The target is a blue (type 1) copper domain-containing protein from Alphaproteobacteria: MFLDRRTVTAMLVGLGFSGRAAWAQGKTVDVSMAQSPKMRFVPETVTVKAGDTVKWTNPHNISHTVTFDPSKAATAANAALPAGVEPFDSGAVEEEGTFSHTFTVKGTYKYVCAYHEAMGMVGTVIVT

The starting design is a minibinder of 91 residues: QFDIEEFRNRQIQELIRRLSEARSEEELKEAYTEFYEDFMEEFNRELKEEMRRNPDRRLKRRLKRRQRDMLLEFYKIYREFAEAIRRAARQ

Predicted structure:
């Protein structure tokens, strides 16, 4: 059982909320892994509220990652996390693959593609 | 037949050669970017030829996984060079 799927779903059921989807999930914001004119996240910066989900989609034949881990970045500032947030990483997101993450801790999250950071493939999630 | 281990070893030697010539982080990024493009072209050419000889989807997936593993390995080498350049610049 993964933490993001346990987002308080068990607690909401315990409080008698059976229709959890409408108010517990927040919005989903999409980010595409673009290849032209260069490999990048589109949009490069998104602003979401705590409880919102960001969904990354790779429509292309080149694998990418969504890496929120300073130890895997050549420039640690490109993968910076708010205090108290543990690093996380999608692993390889293949063609037609997706990665989703629900952001609960406010702050600025910076991430890289672990394959393409040197070519400028970096992004930012601002959680308010 | 595609000898992926020999290919990897040649690519690592070439990467180290190119990165050793860089004298700044900007030059290092340029060298890595050019290496990456050459590596992808060369690997994809070898993959295409191997798929002509052995059209096996399972083999194709294994070779593409190896390509991704090599890219992570190359980037670890790049990070070491970038750190060394930054360390030298802080004197």

The site consists mostly of target loops. From helix 2 of the binder, Y32, T33 and Y36 gather around target M119, and Y36 also reaches target M39 and H116. On helix 3, R68, L71 and L72 meet target Y115, while Y75, Y78, R79 and R86 lie near target A74. All structures and binding effects described here are computed predictions, not measurements.

Each trial mutates the template, the best binder so far, which is initially the starting design.

## Trial 1: Y36H and R79K

The complex bearing Y36H and R79K is likely far looser than the template's. In the template, Y36 lies against target M39, H116 and M119 and hydrogen-bonds to H116, while R79 bonds to the backbone of target K72. The variant cannot be placed reliably on the target, and this trial does not separate the mutations. Neither is kept.

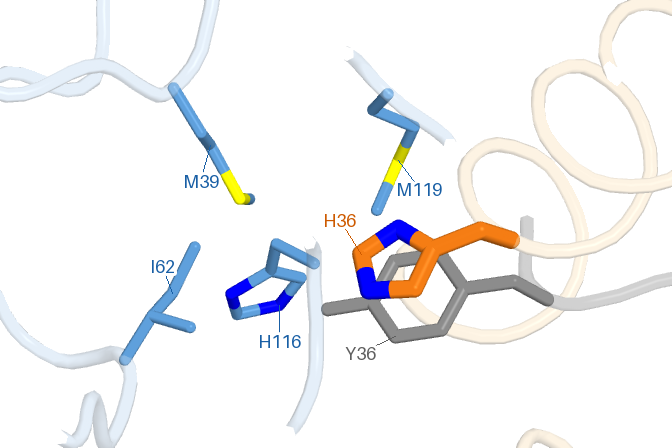
Y36H near target M39, I62, H116 and M119, with the old side chain gray, the new one orange and target residues blue. Here and below, any dashes link polar atoms that lie close in one sampled model; some don't hold up in repeat predictions, and the text doesn't count them.

## Trial 2: Y32W and K64Y

Y32W with K64Y likely disfavors complex formation strongly. Binder Y32 originally rests on target M119, and K64, on helix 3, grazes target N61. Both replacements add aromatic bulk that may be hard to accommodate, but there is no dependable model of the complex to confirm this. The template stands.

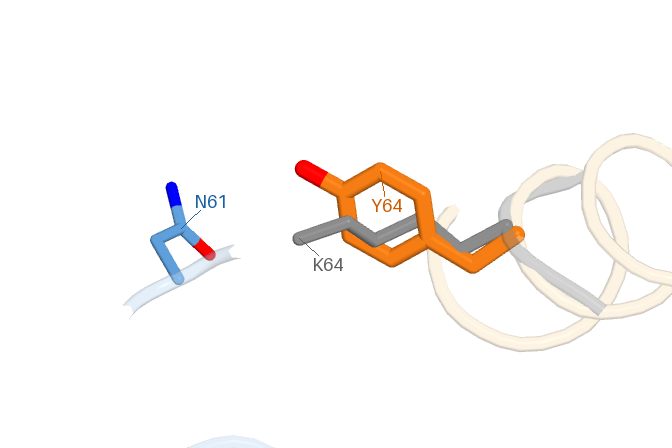
K64Y beside target N61, with the variant overlaid on the earlier design's pose.

## Trial 3: R68E

After R68E, the binder is predicted to hold the target more tightly than the template does. The arginine contacts target S63, A92 and Y115 and forms a salt bridge with target E94. Glutamate stays against S63 and Y115 and gains a hydrogen bond to S63, although its negative charge now lies near E94. A shorter side chain accepting a bond from the serine may outweigh that repulsion. R68E enters the template.

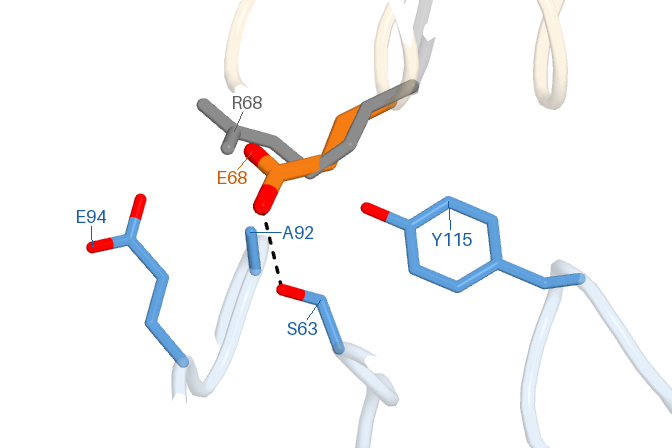
R68E among target S63, A92, E94 and Y115.

## Trial 4: R79K

As a variant of the template, R79K is predicted to be a much weaker binder. Arginine lies along target K72, A73 and A74 and hydrogen-bonds to the K72 backbone. Lysine bonds to the backbone of target S71 and K72 but loses contact with A73. Since charge and hydrogen bonding survive, arginine's broad, flat guanidinium group probably fits this stretch better. R79 stays.

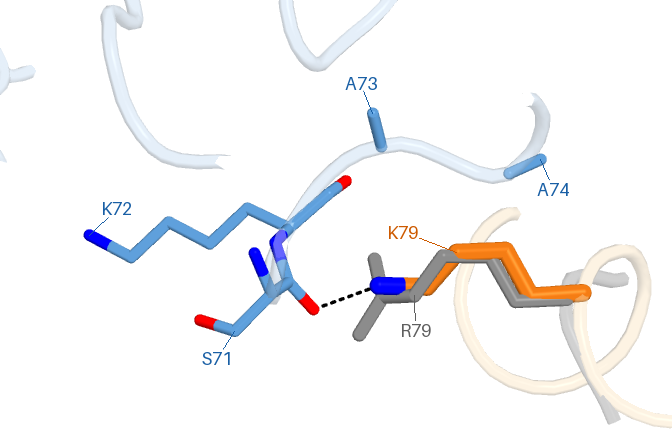
R79K alongside target S71, K72, A73 and A74.

## Trial 5: R61K

The R61K variant's predicted affinity stays about level with the template's. On helix 3, R61 has no persistent target contact at this stage, and lysine only brushes target E94. Exchanging positive residues at the rim seems to matter little, and the mutation is not adopted.

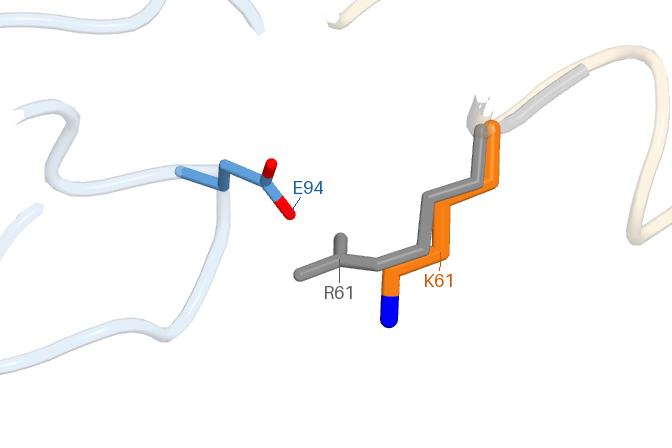
R61K near target E94.

## Trial 6: K29F and R61K

The pair K29F and R61K is predicted to underperform the template by a wide margin. K29, on helix 2, originally skims target A118, and the variant has no trustworthy bound arrangement. Because R61K alone is about neutral, suspicion falls on the rigid phenylalanine, though a combined effect remains possible. Both mutations are dropped.

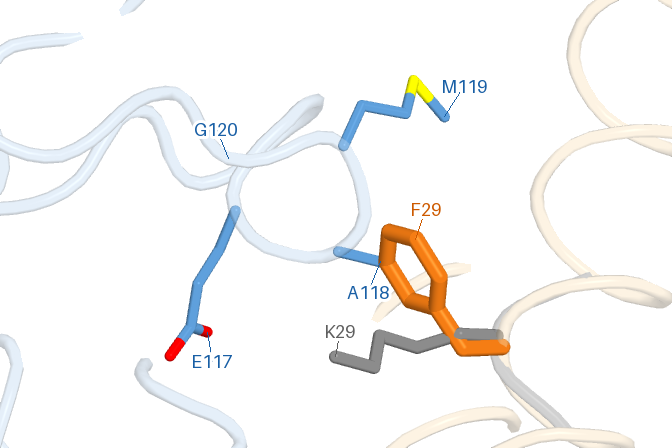
K29F near target E117, A118, M119 and G120, with the variant overlaid on the earlier design's pose.

## Trial 7: Y36Q and R86L

With Y36Q and R86L, the complex is likely much looser than with the template. Glutamine removes the ring that meets target M39, H116 and M119, and leucine's side chain cannot replace the hydrogen bond from R86 to the backbone of target A74. Either loss could matter, but the variant's placement is too uncertain to tell. The template is unchanged.

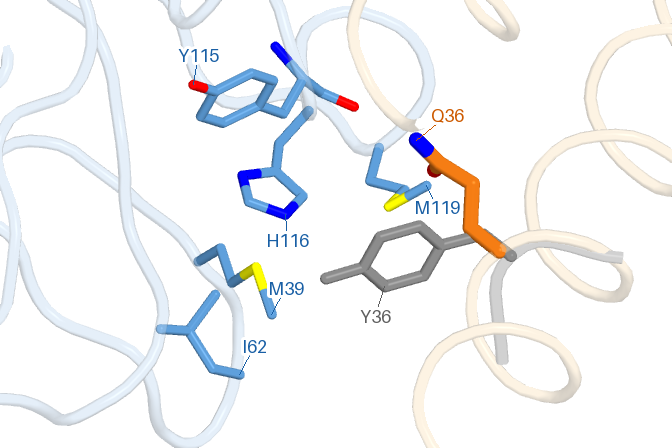
Y36Q amid target M39, I62, Y115, H116 and M119, with the variant overlaid on the earlier design's pose.

## Trial 8: K29L and T33L

Together, K29L and T33L are expected to hinder complex formation severely. In the template, K29 lightly touches target A118 and T33 sits against target M119. Leucines might seem suited to these nonpolar neighbors, yet no convincing bound structure emerges. The contacts do not explain the result, and neither mutation is retained.

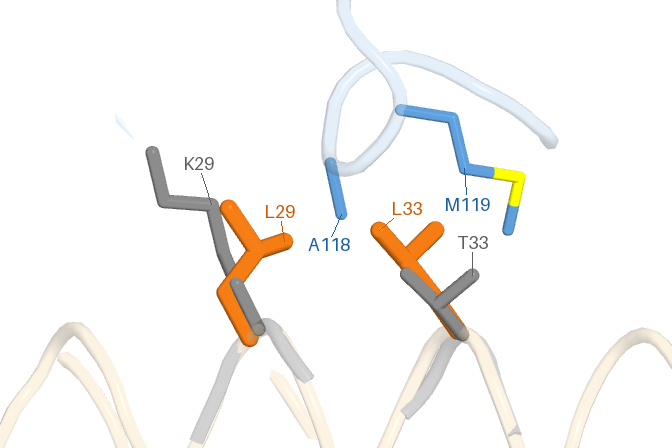
T33L and K29L near target A118 and M119, with the variant overlaid on the earlier design's pose.

## Trial 9: Y36H and R79K

After Y36H and R79K, now combined with E68, the binder is predicted to hold the target far more loosely than the template does. As in trial 1, its position is unresolved. Trial 4 shows that R79K is costly by itself, so the histidine's contribution remains unknown. Y36 and R79 stay.

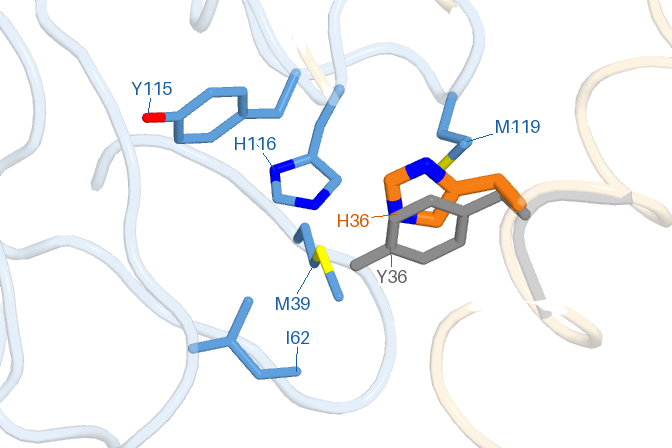
Y36H amid target M39, I62, Y115, H116 and M119, with the variant overlaid on the earlier design's pose.

## Trial 10: L71M

L71M yields a binder predicted to be weaker than the template. Both side chains lean on target Y115, so the contacts offer no clear cause. Branched leucine may fit the ring better, or lose less freedom on binding than flexible methionine. L71 is kept.

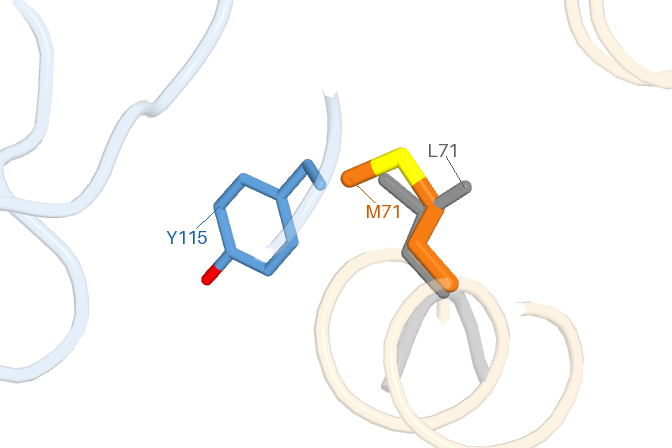
L71M beside target Y115.

## Trial 11: R66E

The computed affinity of the R66E variant roughly matches the template's. Neither side chain at this helix 3 position maintains contact with the target, which plausibly explains why even a charge reversal has so little effect. The template keeps R66.

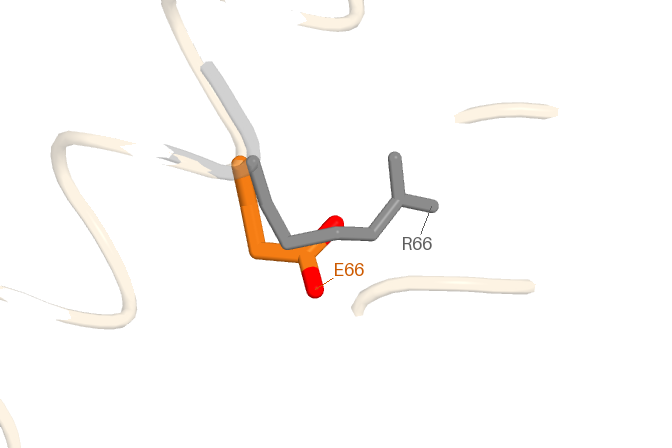
R66E, with no target residue close enough to be drawn.

## Trial 12: K29R and Y75M

The combination of K29R and Y75M is predicted to outperform the template. Binder residue 29 only grazes target A118, before and after. Y75 contacts target A74, E117 and A118, with hydrogen bonds to E117 and the A118 backbone, whereas M75 gives up those bonds and settles against target Y115 and A118.

Other binder residues adjust. Y32 gains contact with target A118, and L72 with target A114, while R79 trades its hold on target K72 and its packing against A73 for a hydrogen bond to the backbone of target S71. Methionine may allow a closer nonpolar fit, but neither mutation is tested alone. Both enter the template.

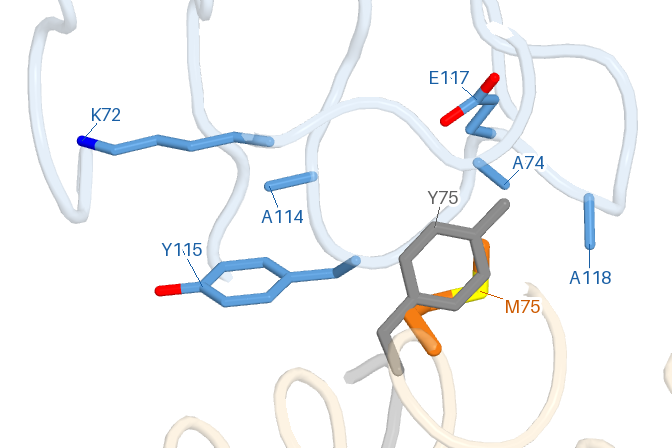
Y75M among target K72, A74, A114, Y115, E117 and A118.

## Trial 13: L72H

The complex bearing L72H is likely looser than the template's. Leucine touches target A114 and Y115, while histidine retains only Y115. A flat, polar ring probably fills this nonpolar corner less well, and L72 stays.

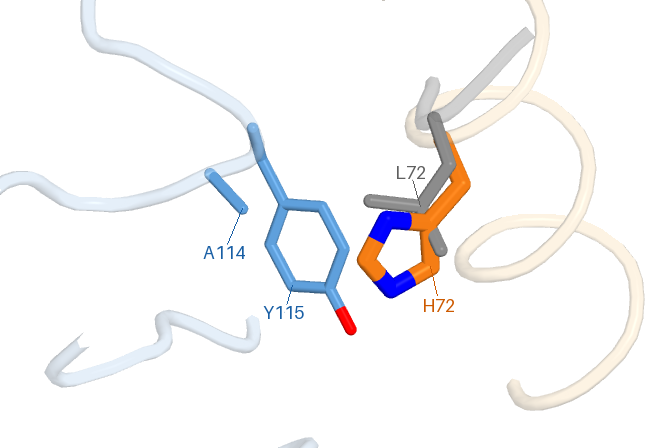
L72H beside target A114 and Y115.

## Trial 14: L71K and Y78N

L71K with Y78N likely works strongly against complex formation. K71 preserves the contact with target Y115 and adds a hydrogen bond to target S63 and a salt bridge with target E94. N78 meets target M119 in place of A74 and A118.

The binder also shifts, bringing T33 onto target P37 and K38, and Y36 onto target I62. Meanwhile, Y32 leaves target A118, E68 loses its bond to target S63, and R61 loses the salt bridge it makes with target E94 in the current template. The lysine may simply take partners from other residues, though its effect cannot be separated from losing Y78. Neither mutation is kept.

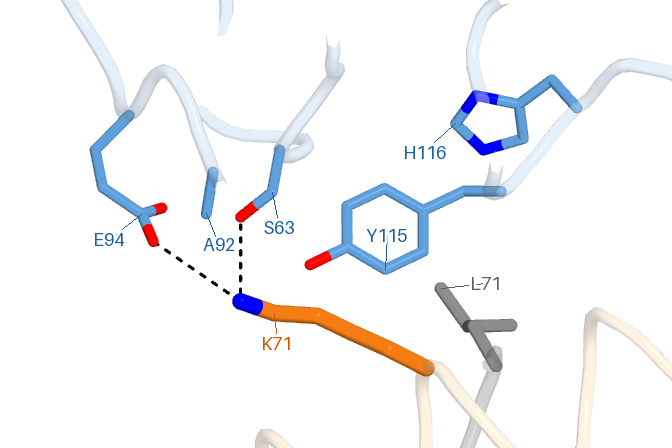
L71K among target S63, A92, E94, Y115 and H116.

## Trial 15: Y36L

After Y36L, the binder's modelled grip on the target is far looser than the template's. Leucine still reaches target M119 but loses M39 and H116, hydrogen bond included. Binder T33 exchanges target M119 for a bond to the A118 backbone, and binder M75 moves from target Y115 and A118 to K72 and A74. Hydrophobicity alone apparently cannot replace tyrosine's reach and hydroxyl group. Y36 remains.

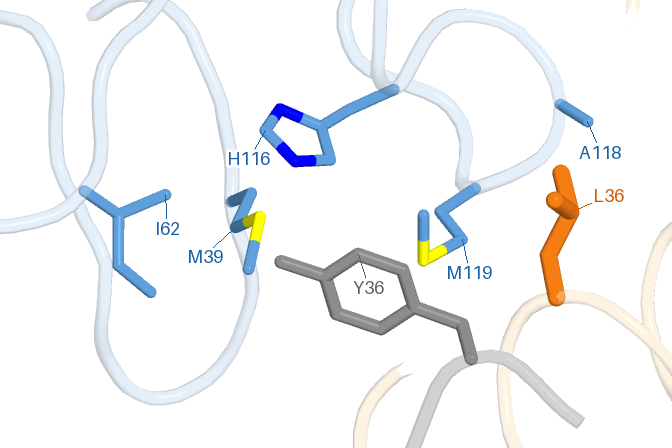
Y36L near target M39, I62, H116, A118 and M119.

## Trial 16: Y78L

As a variant of the template, Y78L is expected to bind more weakly. Tyrosine spans target A74 and A118, whereas leucine scarcely reaches A118. Binder T33, M75 and R86 also lose their respective contacts with target M119, Y115 and T75. The long aromatic side chain may help seat the wider interface, and it is retained.

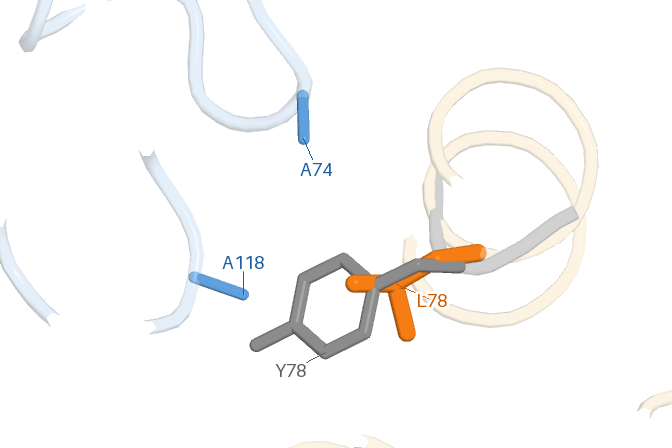
Y78L beside target A74 and A118.

## Trial 17: Y32A and R86T

With Y32A and R86T, predicted affinity sinks far below the template's. Y32 covers target A118 and M119, but alanine only brushes A118. R86 hydrogen-bonds to target T75 and the A74 backbone, while threonine makes no lasting contact. Binder M75 changes partners, and R61 and R79 lose their respective links to target E94 and S71. Both shortened side chains may contribute, and neither is adopted.

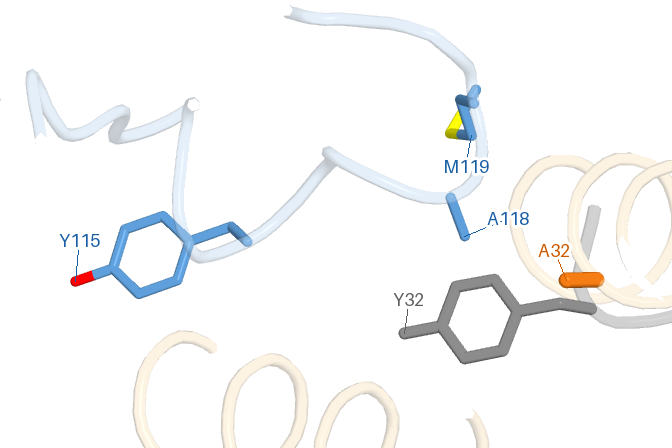
Y32A near target Y115, A118 and M119.

## Trial 18: Y36E

Y36E is predicted to fall far short of the template. Glutamate keeps a hydrogen bond to target H116 and touches target I62, but forfeits the packing against M39, H116 and M119. Binder R86 also loses its bond to target T75. Taken with Y36L, this suggests that neither a hydrogen bond nor a smaller nonpolar group can stand in for the whole tyrosine. The template stands.

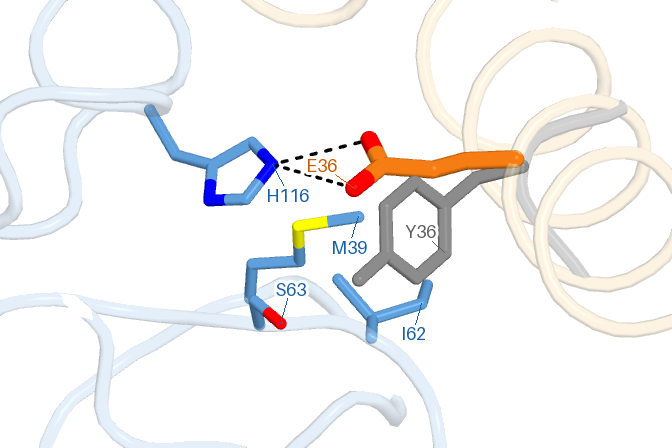
Y36E near target M39, I62, S63 and H116, with the old binder overlaid on the new pose.

## The resulting design

The best design is the template from trial 12, carrying K29R, R68E and Y75M: QFDIEEFRNRQIQELIRRLSEARSEEELREAYTEFYEDFMEEFNRELKEEMRRNPDRRLKRRLKRRQEDMLLEFMKIYREFAEAIRRAARQ

It is predicted to bind far better than the starting design, and its interface is modelled with confidence.

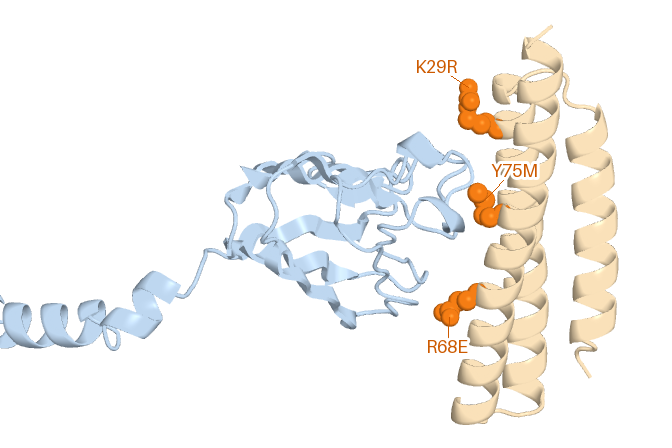
The final complex, with the target pale blue, the binder pale orange and the side chains changed by K29R, R68E and Y75M as orange spheres.

## What the target wants from a binder

On helix 2, the predictions favor tyrosine at position 36, where it both packs among target M39, H116 and M119 and hydrogen-bonds to H116. Binder Y32 and T33 also cover target M119, although their importance is tested only in paired mutations.

On helix 3, they favor leucines at 71 and 72 against target Y115, and glutamate at 68 bonding to target S63. Methionine at 75 joins the nonpolar patch, with its benefit seen only alongside K29R. Farther along, tyrosine at 78 spans target A74 and A118, and arginine at 79 engages the target backbone. Binder R86 makes similar bonds, though it is never changed alone. Positions 61 and 66 tolerate the replacements tried.

The predictions argue against shrinking the tyrosines at 36 and 78, placing histidine at 72, or assuming that conservative exchanges such as R79K and L71M are harmless. The pairs that put larger or more hydrophobic side chains at 29, 32 or 33 in the form of phenylalanine, tryptophan or leucine also fare poorly. Overall, this target appears to favor close nonpolar fit and well-placed hydrogen bonds over simple charge pairing.